# Mutating a nanobody against the sulfur carrier protein ThiS

The starting design was a 123-residue nanobody with no settled position on its target, the bacterial sulfur carrier protein ThiS. Every structure and every effect on binding below was a computer prediction, not a measurement.

Target sequence: MALVRLPRSLVDLFPALPRQAEVPDVGTVAELVASLDARWPGLRDRLCDEGPALREHINVFVDGERSGLSAPLRPDSVVIVLPAVAGG

Starting nanobody: QVQLVESGGGLAKPGGSLRLSCVATGTIYNILMMGWYRQAPGKDRELVAEISSRGSTKYADSVKGRFTISRDDAKNAVYLQMSDLKSEDTAVYYCNIEFLTLPGGLIDLFEYWGQGTRVTVSS

Predicted complex (target, then binder):
Amino acid sequence: MALVRLPRSLVDLFPALPRQAEVPDVGTVAELVASLDARWPGLRDRLCDEGPALREHINVFVDGERSGLSAPLRPDSVVIVLPAVAGG
Amino acid sequence: QVQLVESGGGLAKPGGSLRLSCVATGTIYNILMMGWYRQAPGKDRELVAEISSRGSTKYADSVKGRFTISRDDAKNAVYLQMSDLKSEDTAVYYCNIEFLTLPGGLIDLFEYWGQGTRVTVSS
């Protein structure tokens, strides 16, 4: 069960979106995003473009390391989604 | 370890002013959102004001024009200037911060709440 943590700036855009969610049965960041979008429609569009690729203003960290959509997830991975302000 | 130190609460008369302060200490890489919430007895905790790392602010309708939030990133501090206080402003005020740490070069995200400071407005 992967754990995703979301910043307040994203949660404020989706009133029903929690700050943390458990996401079962996902092996990559891309699968995690798809699973989140199934539960909260529209969330993938905020995180990814049509390609899909992560939008330039979105950073994803898997177990503390900056990662892309193809990054693998362990069953106990912690995934943090941040706005690009952390980059500079 | 991060700690929040709140101050500035107390007793005020209607029409009076108070200034709340909240200072975060400890290992902090970056602070994202900072804010003040309040909870009156028997009521739900509500947002009073918040301020983003870019300085964007949001206020509860009940305090607009009377309260001003500000932050000082050099001191890791957030302030709430409360003016024209009313009896309905009586509550425990909680500081809230969203921040990052960088243990071993790995990013981590936290949210901390202060212990609360009481504000009482009575005539």

Residues are numbered sequentially along each chain, not by an antibody scheme. All mutations were in the binder, and each mutant was built from and compared with the best design so far.

## Y29→L, L32→I, R54→K and L106→M

These mutations touched all three binding loops: Y29 and L32 in CDR1, R54 in CDR2 and L106 in CDR3. None had a known partner. Predicted binding went down. The mutant also lacked a reliable placement, so contacts could not explain the loss.

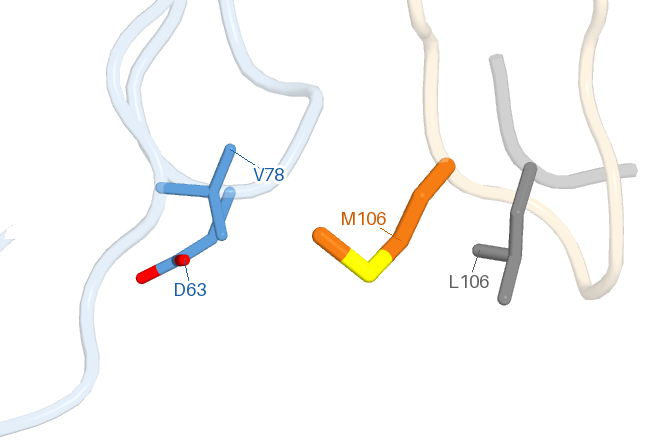
L106→M near target D63 and V78, with the old binder laid onto the new pose, the old side chain gray, the new one orange and target residues blue. The close-ups each come from a single predicted structure, whose polar contacts are dashed; the description keeps to bonds found in a majority of the models.

## N30→P, E98→M, L106→F and I107→M

N30 in CDR1 and the three CDR3 residues likewise had no dependable contacts. The mutations weakened predicted binding. They removed an acid and added hydrophobic bulk, but the binder still did not settle, leaving the cause unclear.

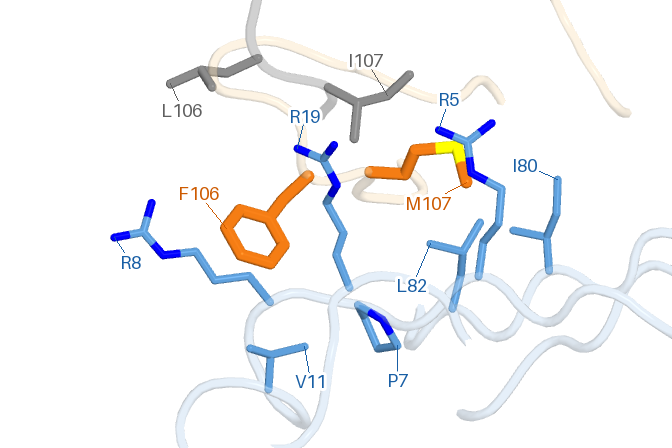
I107→M and L106→F near target R5, P7, I80 and L82, with the old binder laid onto the new pose.

## Y29→M, L32→Y, M33→F and I107→H

Three CDR1 side chains and one in CDR3 changed, all without established partners. This left the nanobody a weaker predicted binder. Its position remained uncertain, and the starting design stayed in place.

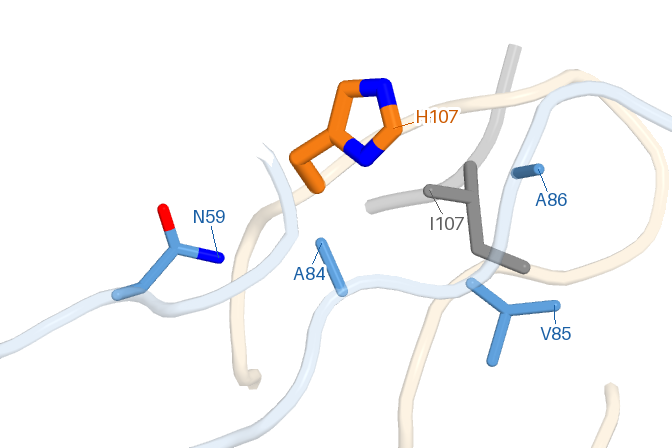
I107→H near target N59, A84, V85 and A86, with the old binder laid onto the new pose.

## N30→A, R54→E, S56→K and E111→D

Here CDR1 lost an amide, CDR2 changed its charges and a CDR3 acid was shortened, again at positions with no defined contacts. With these mutations introduced, predicted binding improved greatly, and all four were carried forward.

The binder now had a defined pose. D111 formed salt bridges with target R8 and R19, while A30, E54 and K56 made no consistent contact. Binder E98 and D108 also met target arginines, and L100, I107 and L109 covered a hydrophobic strand surface. Pairing acids with arginines plausibly helped, but no mutation was tested alone.

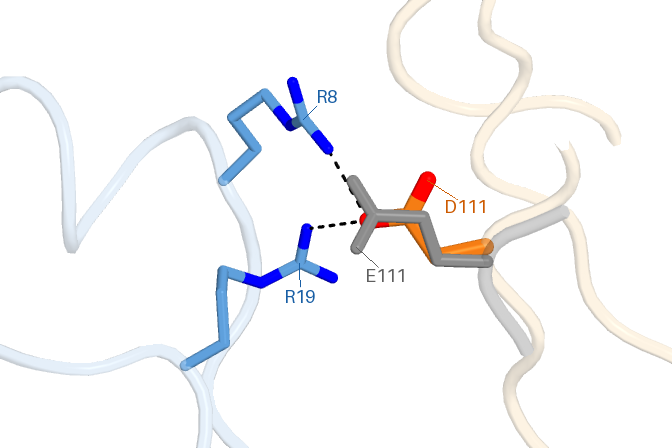
E111→D with target R8 and R19.

## S53→F, F99→Y and L100→T

S53 in CDR2 and F99 in CDR3 had no lasting target contact, while L100 lay against target L82. Predicted binding went down sharply, and the pose became uncertain. The loss could not be assigned to any one of the three mutations.

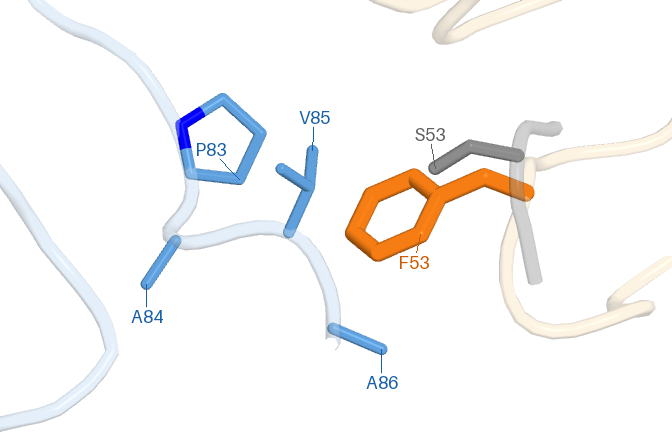
S53→F near target P83, A84, V85 and A86.

## A30→G, K56→S and L100→I

Of these residues, only L100 touched the target, at L82. The mutations weakened predicted binding.

I100 still reached target L82, and G30 and S56 made no regular contact. Elsewhere, binder L106 left target G64, and backbone hydrogen bonds were lost from binder I107 to target G64 and from binder L109 to target R5. CDR3 may have shifted out of its fit.

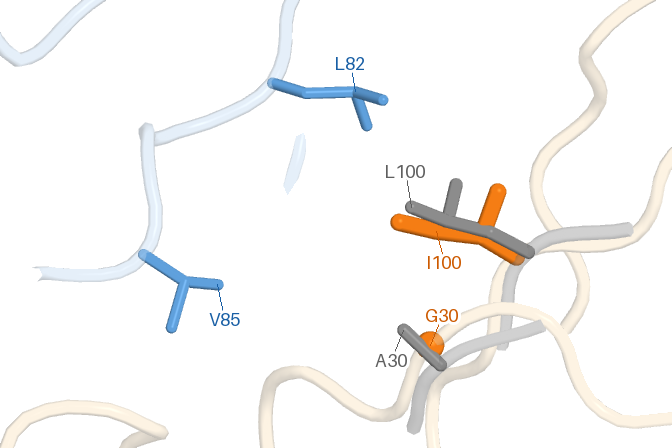
L100→I and A30→G with target L82 and V85.

## L32→D, L100→N, L106→Y and D108→S

L32 grazed target L82 and V85, L100 rested on target L82, L106 met target G64, and D108 formed a salt bridge with target R5. The mutations left a much weaker predicted binder, without a dependable pose. Putting polar groups beside a hydrophobic patch while removing a charge pair could account for this.

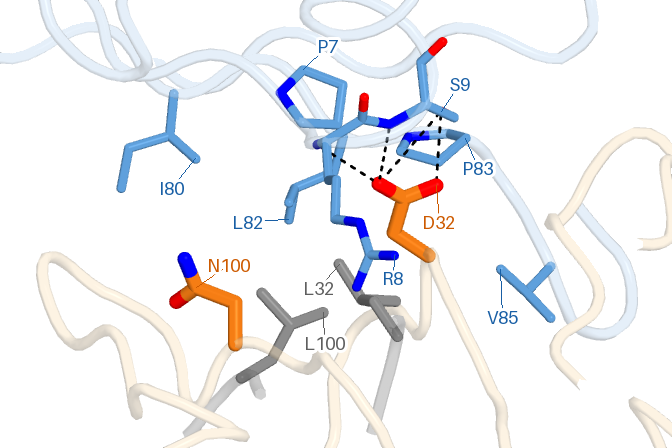
L32→D and L100→N near target I80, L82, P83 and V85.

## L32→I, L100→S, I107→L and D108→E

L32 and L100 bordered target L82, and D108 paired with target R5. I107 lay against target F61 and shared a backbone hydrogen bond with target G64. Once these mutations were introduced, predicted binding weakened greatly and the placement became unreliable.

Three of the four swaps were conservative. Side-chain length and branching may have mattered, although S100 also gave up hydrophobic surface.

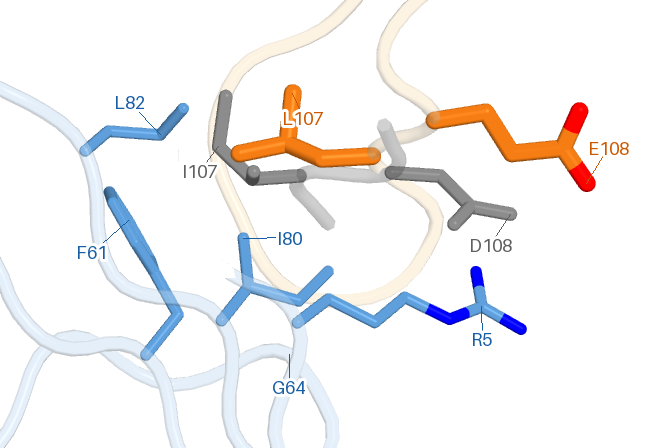
I107→L and D108→E near target R5, F61 and G64.

## E98→T, I107→L, D108→T and F110→T

E98 lay along target R8, hydrogen-bonded to its backbone and formed a salt bridge with target R19. I107 met target F61 and G64, while D108 paired with target R5 and F110 brushed it. Predicted binding fell steeply, and no clear pose remained. Removing two acids that faced arginines was a likely contributor.

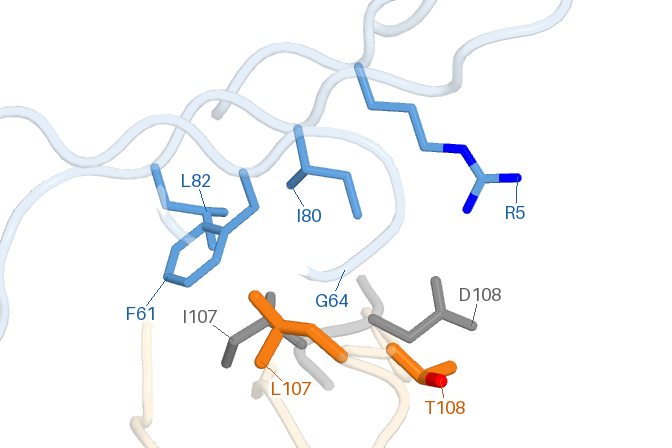
I107→L and D108→T near target R5, F61 and G64.

## N96→V, E98→I and L109→F

In CDR3, N96 hydrogen-bonded to target R8, and E98 engaged target R8 and R19. L109 covered target I80 and L82, with a backbone hydrogen bond to target R5. The mutations greatly weakened predicted binding and unsettled the pose. Valine and isoleucine side chains cannot accept hydrogen bonds from arginine, and phenylalanine may have crowded the space leucine filled.

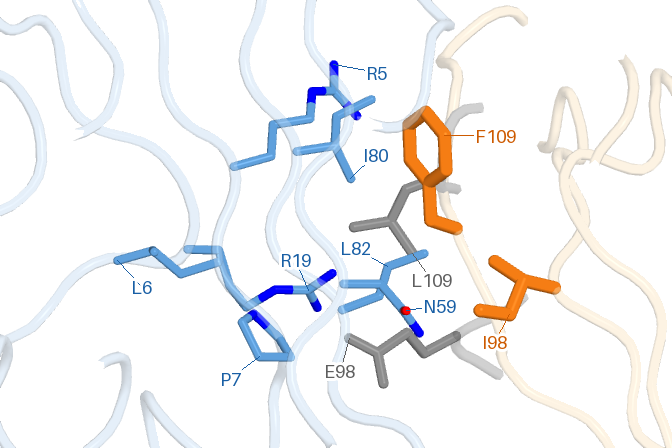
L109→F and E98→I near target R5, R19, I80 and L82.

## S53→F, L100→T and P103→I

S53 and CDR3's P103 had no consistent partners, and L100 touched target L82. These mutations left the nanobody a stronger predicted binder, and all three were carried forward.

F53 now lay against target P83 and V85, a nonpolar surface suited to an aromatic ring. T100 kept the contact with target L82, I103 made none, and binder M33 lost touch with target S9. S53→F and L100→T had fared badly alongside F99→Y, which suggested that F99→Y was harmful, that P103→I helped indirectly, or both.

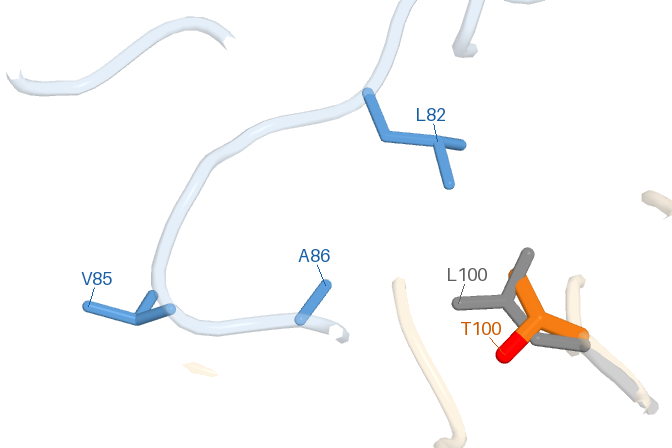
L100→T with target L82, V85 and A86.

## A30→M, M33→H and D108→Y

A30 had no steady partner, M33 leaned on target R8, and D108 paired with target R5. With these mutations in the new best design, predicted binding weakened greatly and the binder lost its defined position. Tyrosine could not replace the charge of D108, and histidine may have fitted against the arginine less well than flexible methionine.

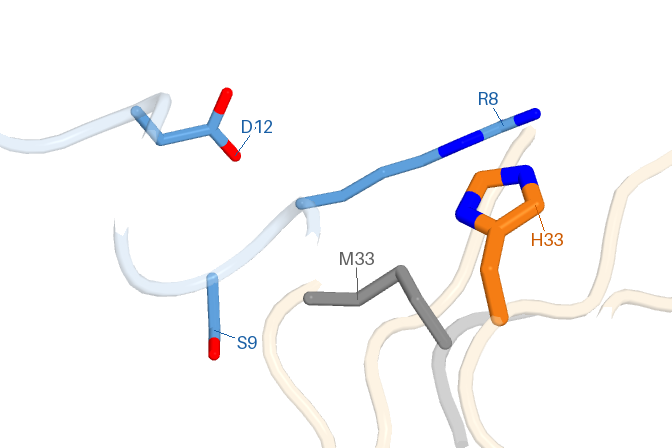
M33→H near target R8, S9 and D12.

## F53→N, L106→Q, L109→I and F110→K

F53 covered target P83 and V85, and L106 met target G64. L109 engaged target R5, I80 and L82, and F110 skimmed target R5. Predicted binding dropped sharply.

N53 only grazed target P83 through V85, and K110 made no lasting contact. Q106 and I109 kept their predecessors' partners, with I109 also reaching target P7. Binder M33 gained contact with target S9, and binder I107 fitted against target G64. Losing the ring at 53, or adding positive charge near target R5, may have outweighed these gains.

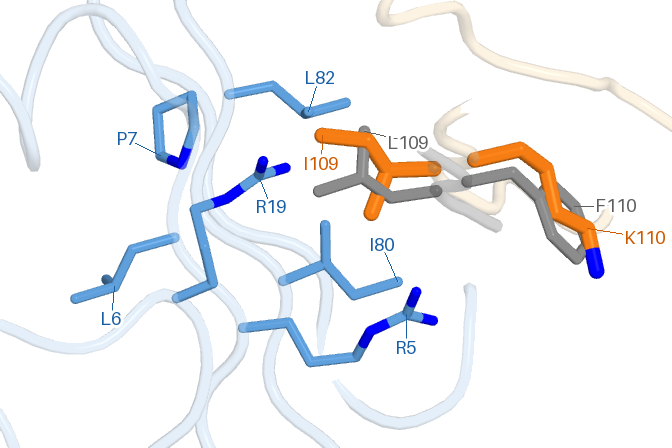
L109→I and F110→K with target R5, P7, I80 and L82.

## F53→S, T57→I and T100→L

Two of these mutations restored starting residues: F53 had been touching target P83 and V85, and T100 target L82. T57 in CDR2 had no partner. The mutations greatly weakened predicted binding.

S53 and I57 made no steady contact, L100 still met target L82, and binder M33 regained target S9. The missing ring was the most visible loss, though its effect was not isolated.

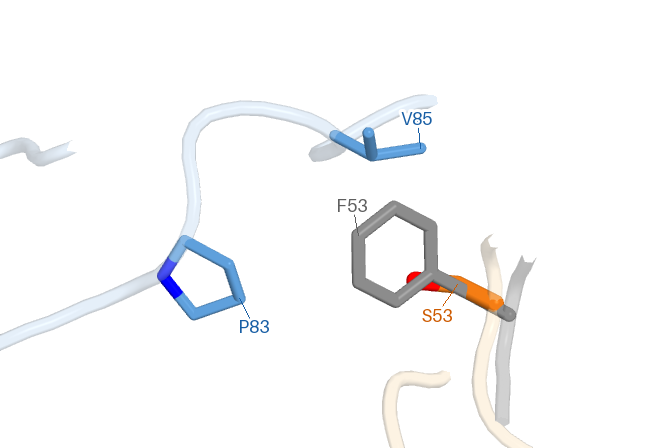
F53→S with target P83 and V85.

## A30→R, K56→S and T100→L

A30 and K56 had no regular contacts, while T100 sat against target L82. The mutations left a far weaker predicted binder.

Yet R30 reached target V85 and hydrogen-bonded to the backbone of target A86 and G87. L100 kept its partner, and S56 had none, so the contacts did not explain the drop. K56→S and T100→L had each appeared in another weaker mutant, making both suspects.

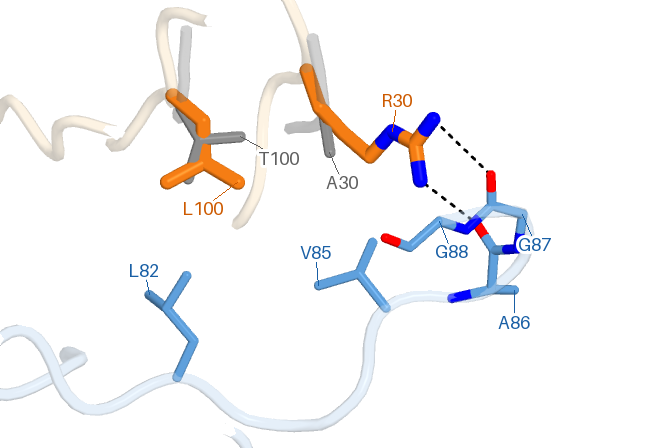
A30→R and T100→L with target L82, V85, A86 and G87.

## Y29→R, F53→Q and D111→E

Y29 rested on target G87, F53 covered target P83 and V85, and D111 now paired only with target R19. When these mutations were introduced, predicted binding weakened greatly.

R29 hydrogen-bonded to the backbone of target G87. Q53 did so with target V85 and A86, but left P83. E111 formed salt bridges with target R8 and R19. Although binder I107 fitted against target G64, the backbone hydrogen bonds of binder I107 and L109 were lost. The new polar contacts apparently did not make up for those bonds and two aromatic rings.

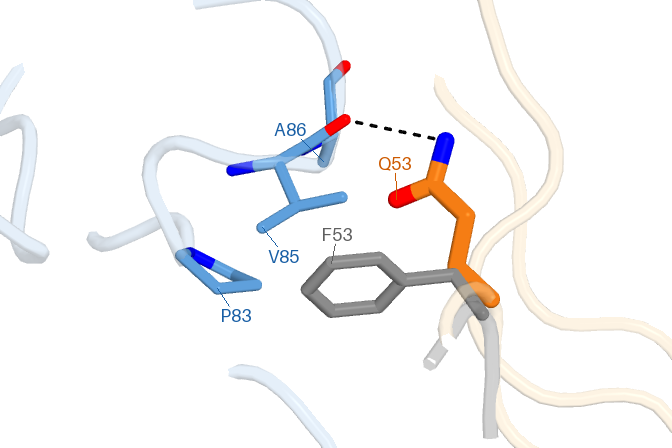
F53→Q with target P83, V85 and A86.

## E50→D, N96→Y and G105→R

E50 in CDR2 sat near the like-charged target D12. In CDR3, N96 hydrogen-bonded to target R8 and G105 brushed target G64. Predicted binding stayed about the same, and the mutations were not kept.

D50 gained a salt bridge with target R8 but remained near target D12. Y96 lay against target R8 and hydrogen-bonded to target R19, while R105 only skimmed target G64. Binder K58 also paired with target D12, and binder I107 fitted against target G64. Why these added contacts brought no gain was unclear.

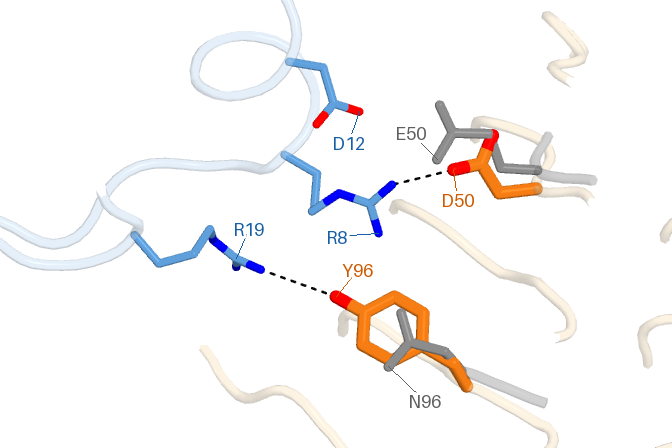
E50→D and N96→Y with target R8, D12 and R19.

## E98→R, D108→K and D111→E

All three acids formed salt bridges: E98 and D111 with target R19, and D108 with target R5. E98 also held target R8. The mutations greatly weakened predicted binding and left no trustworthy pose. Two charge reversals facing arginines probably turned attraction into repulsion.

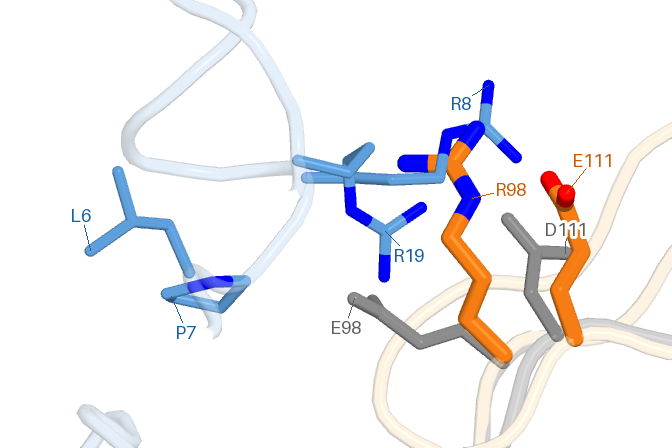
E98→R and D111→E near target R8 and R19, with the mutant laid onto the earlier design's pose.

## The final design and what ThiS asks of a binder

The best design overall carried N30→A, S53→F, R54→E, S56→K, L100→T, P103→I and E111→D. Its predicted binding was far better than the start's, with moderate confidence in the modelled interface.

Final nanobody: QVQLVESGGGLAKPGGSLRLSCVATGTIYAILMMGWYRQAPGKDRELVAEISFEGKTKYADSVKGRFTISRDDAKNAVYLQMSDLKSEDTAVYYCNIEFTTLIGGLIDLFDYWGQGTRVTVSS

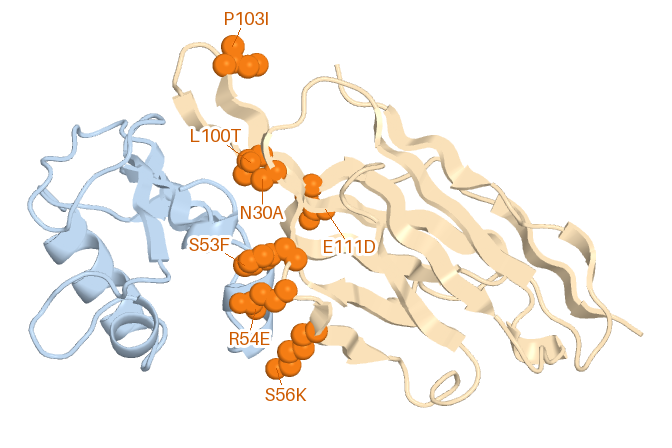
The final complex, with the target pale blue, the binder pale orange and side chains that differ from the start as orange spheres.

The predictions favored acidic and hydrogen-bonding partners for the target's arginines. Binder D108 paired with target R5, and binder E98 and D111 with target R19. Binder N96, E98 and framework Y37 hydrogen-bonded to target R8, with binder M33 alongside.

They also favored close-fitting, largely nonpolar side chains on the target's strand surface: binder I107 on target F61, L109 on target I80 and L82, and the small T100 on target L82. Backbone hydrogen bonds from binder I107 and L109 to target G64 and R5 appeared to hold CDR3 in place. Target P83 and V85 favored a ring at binder position 53, supported by binder L32 on target P83 and Y29 on target G87.

The predictions argued against replacing the acids at binder positions 98 and 108, making position 53 polar, or disturbing the CDR3 backbone bonds, even for extra contacts elsewhere. Because mutations always came in groups, these preferences remained inferences from combinations.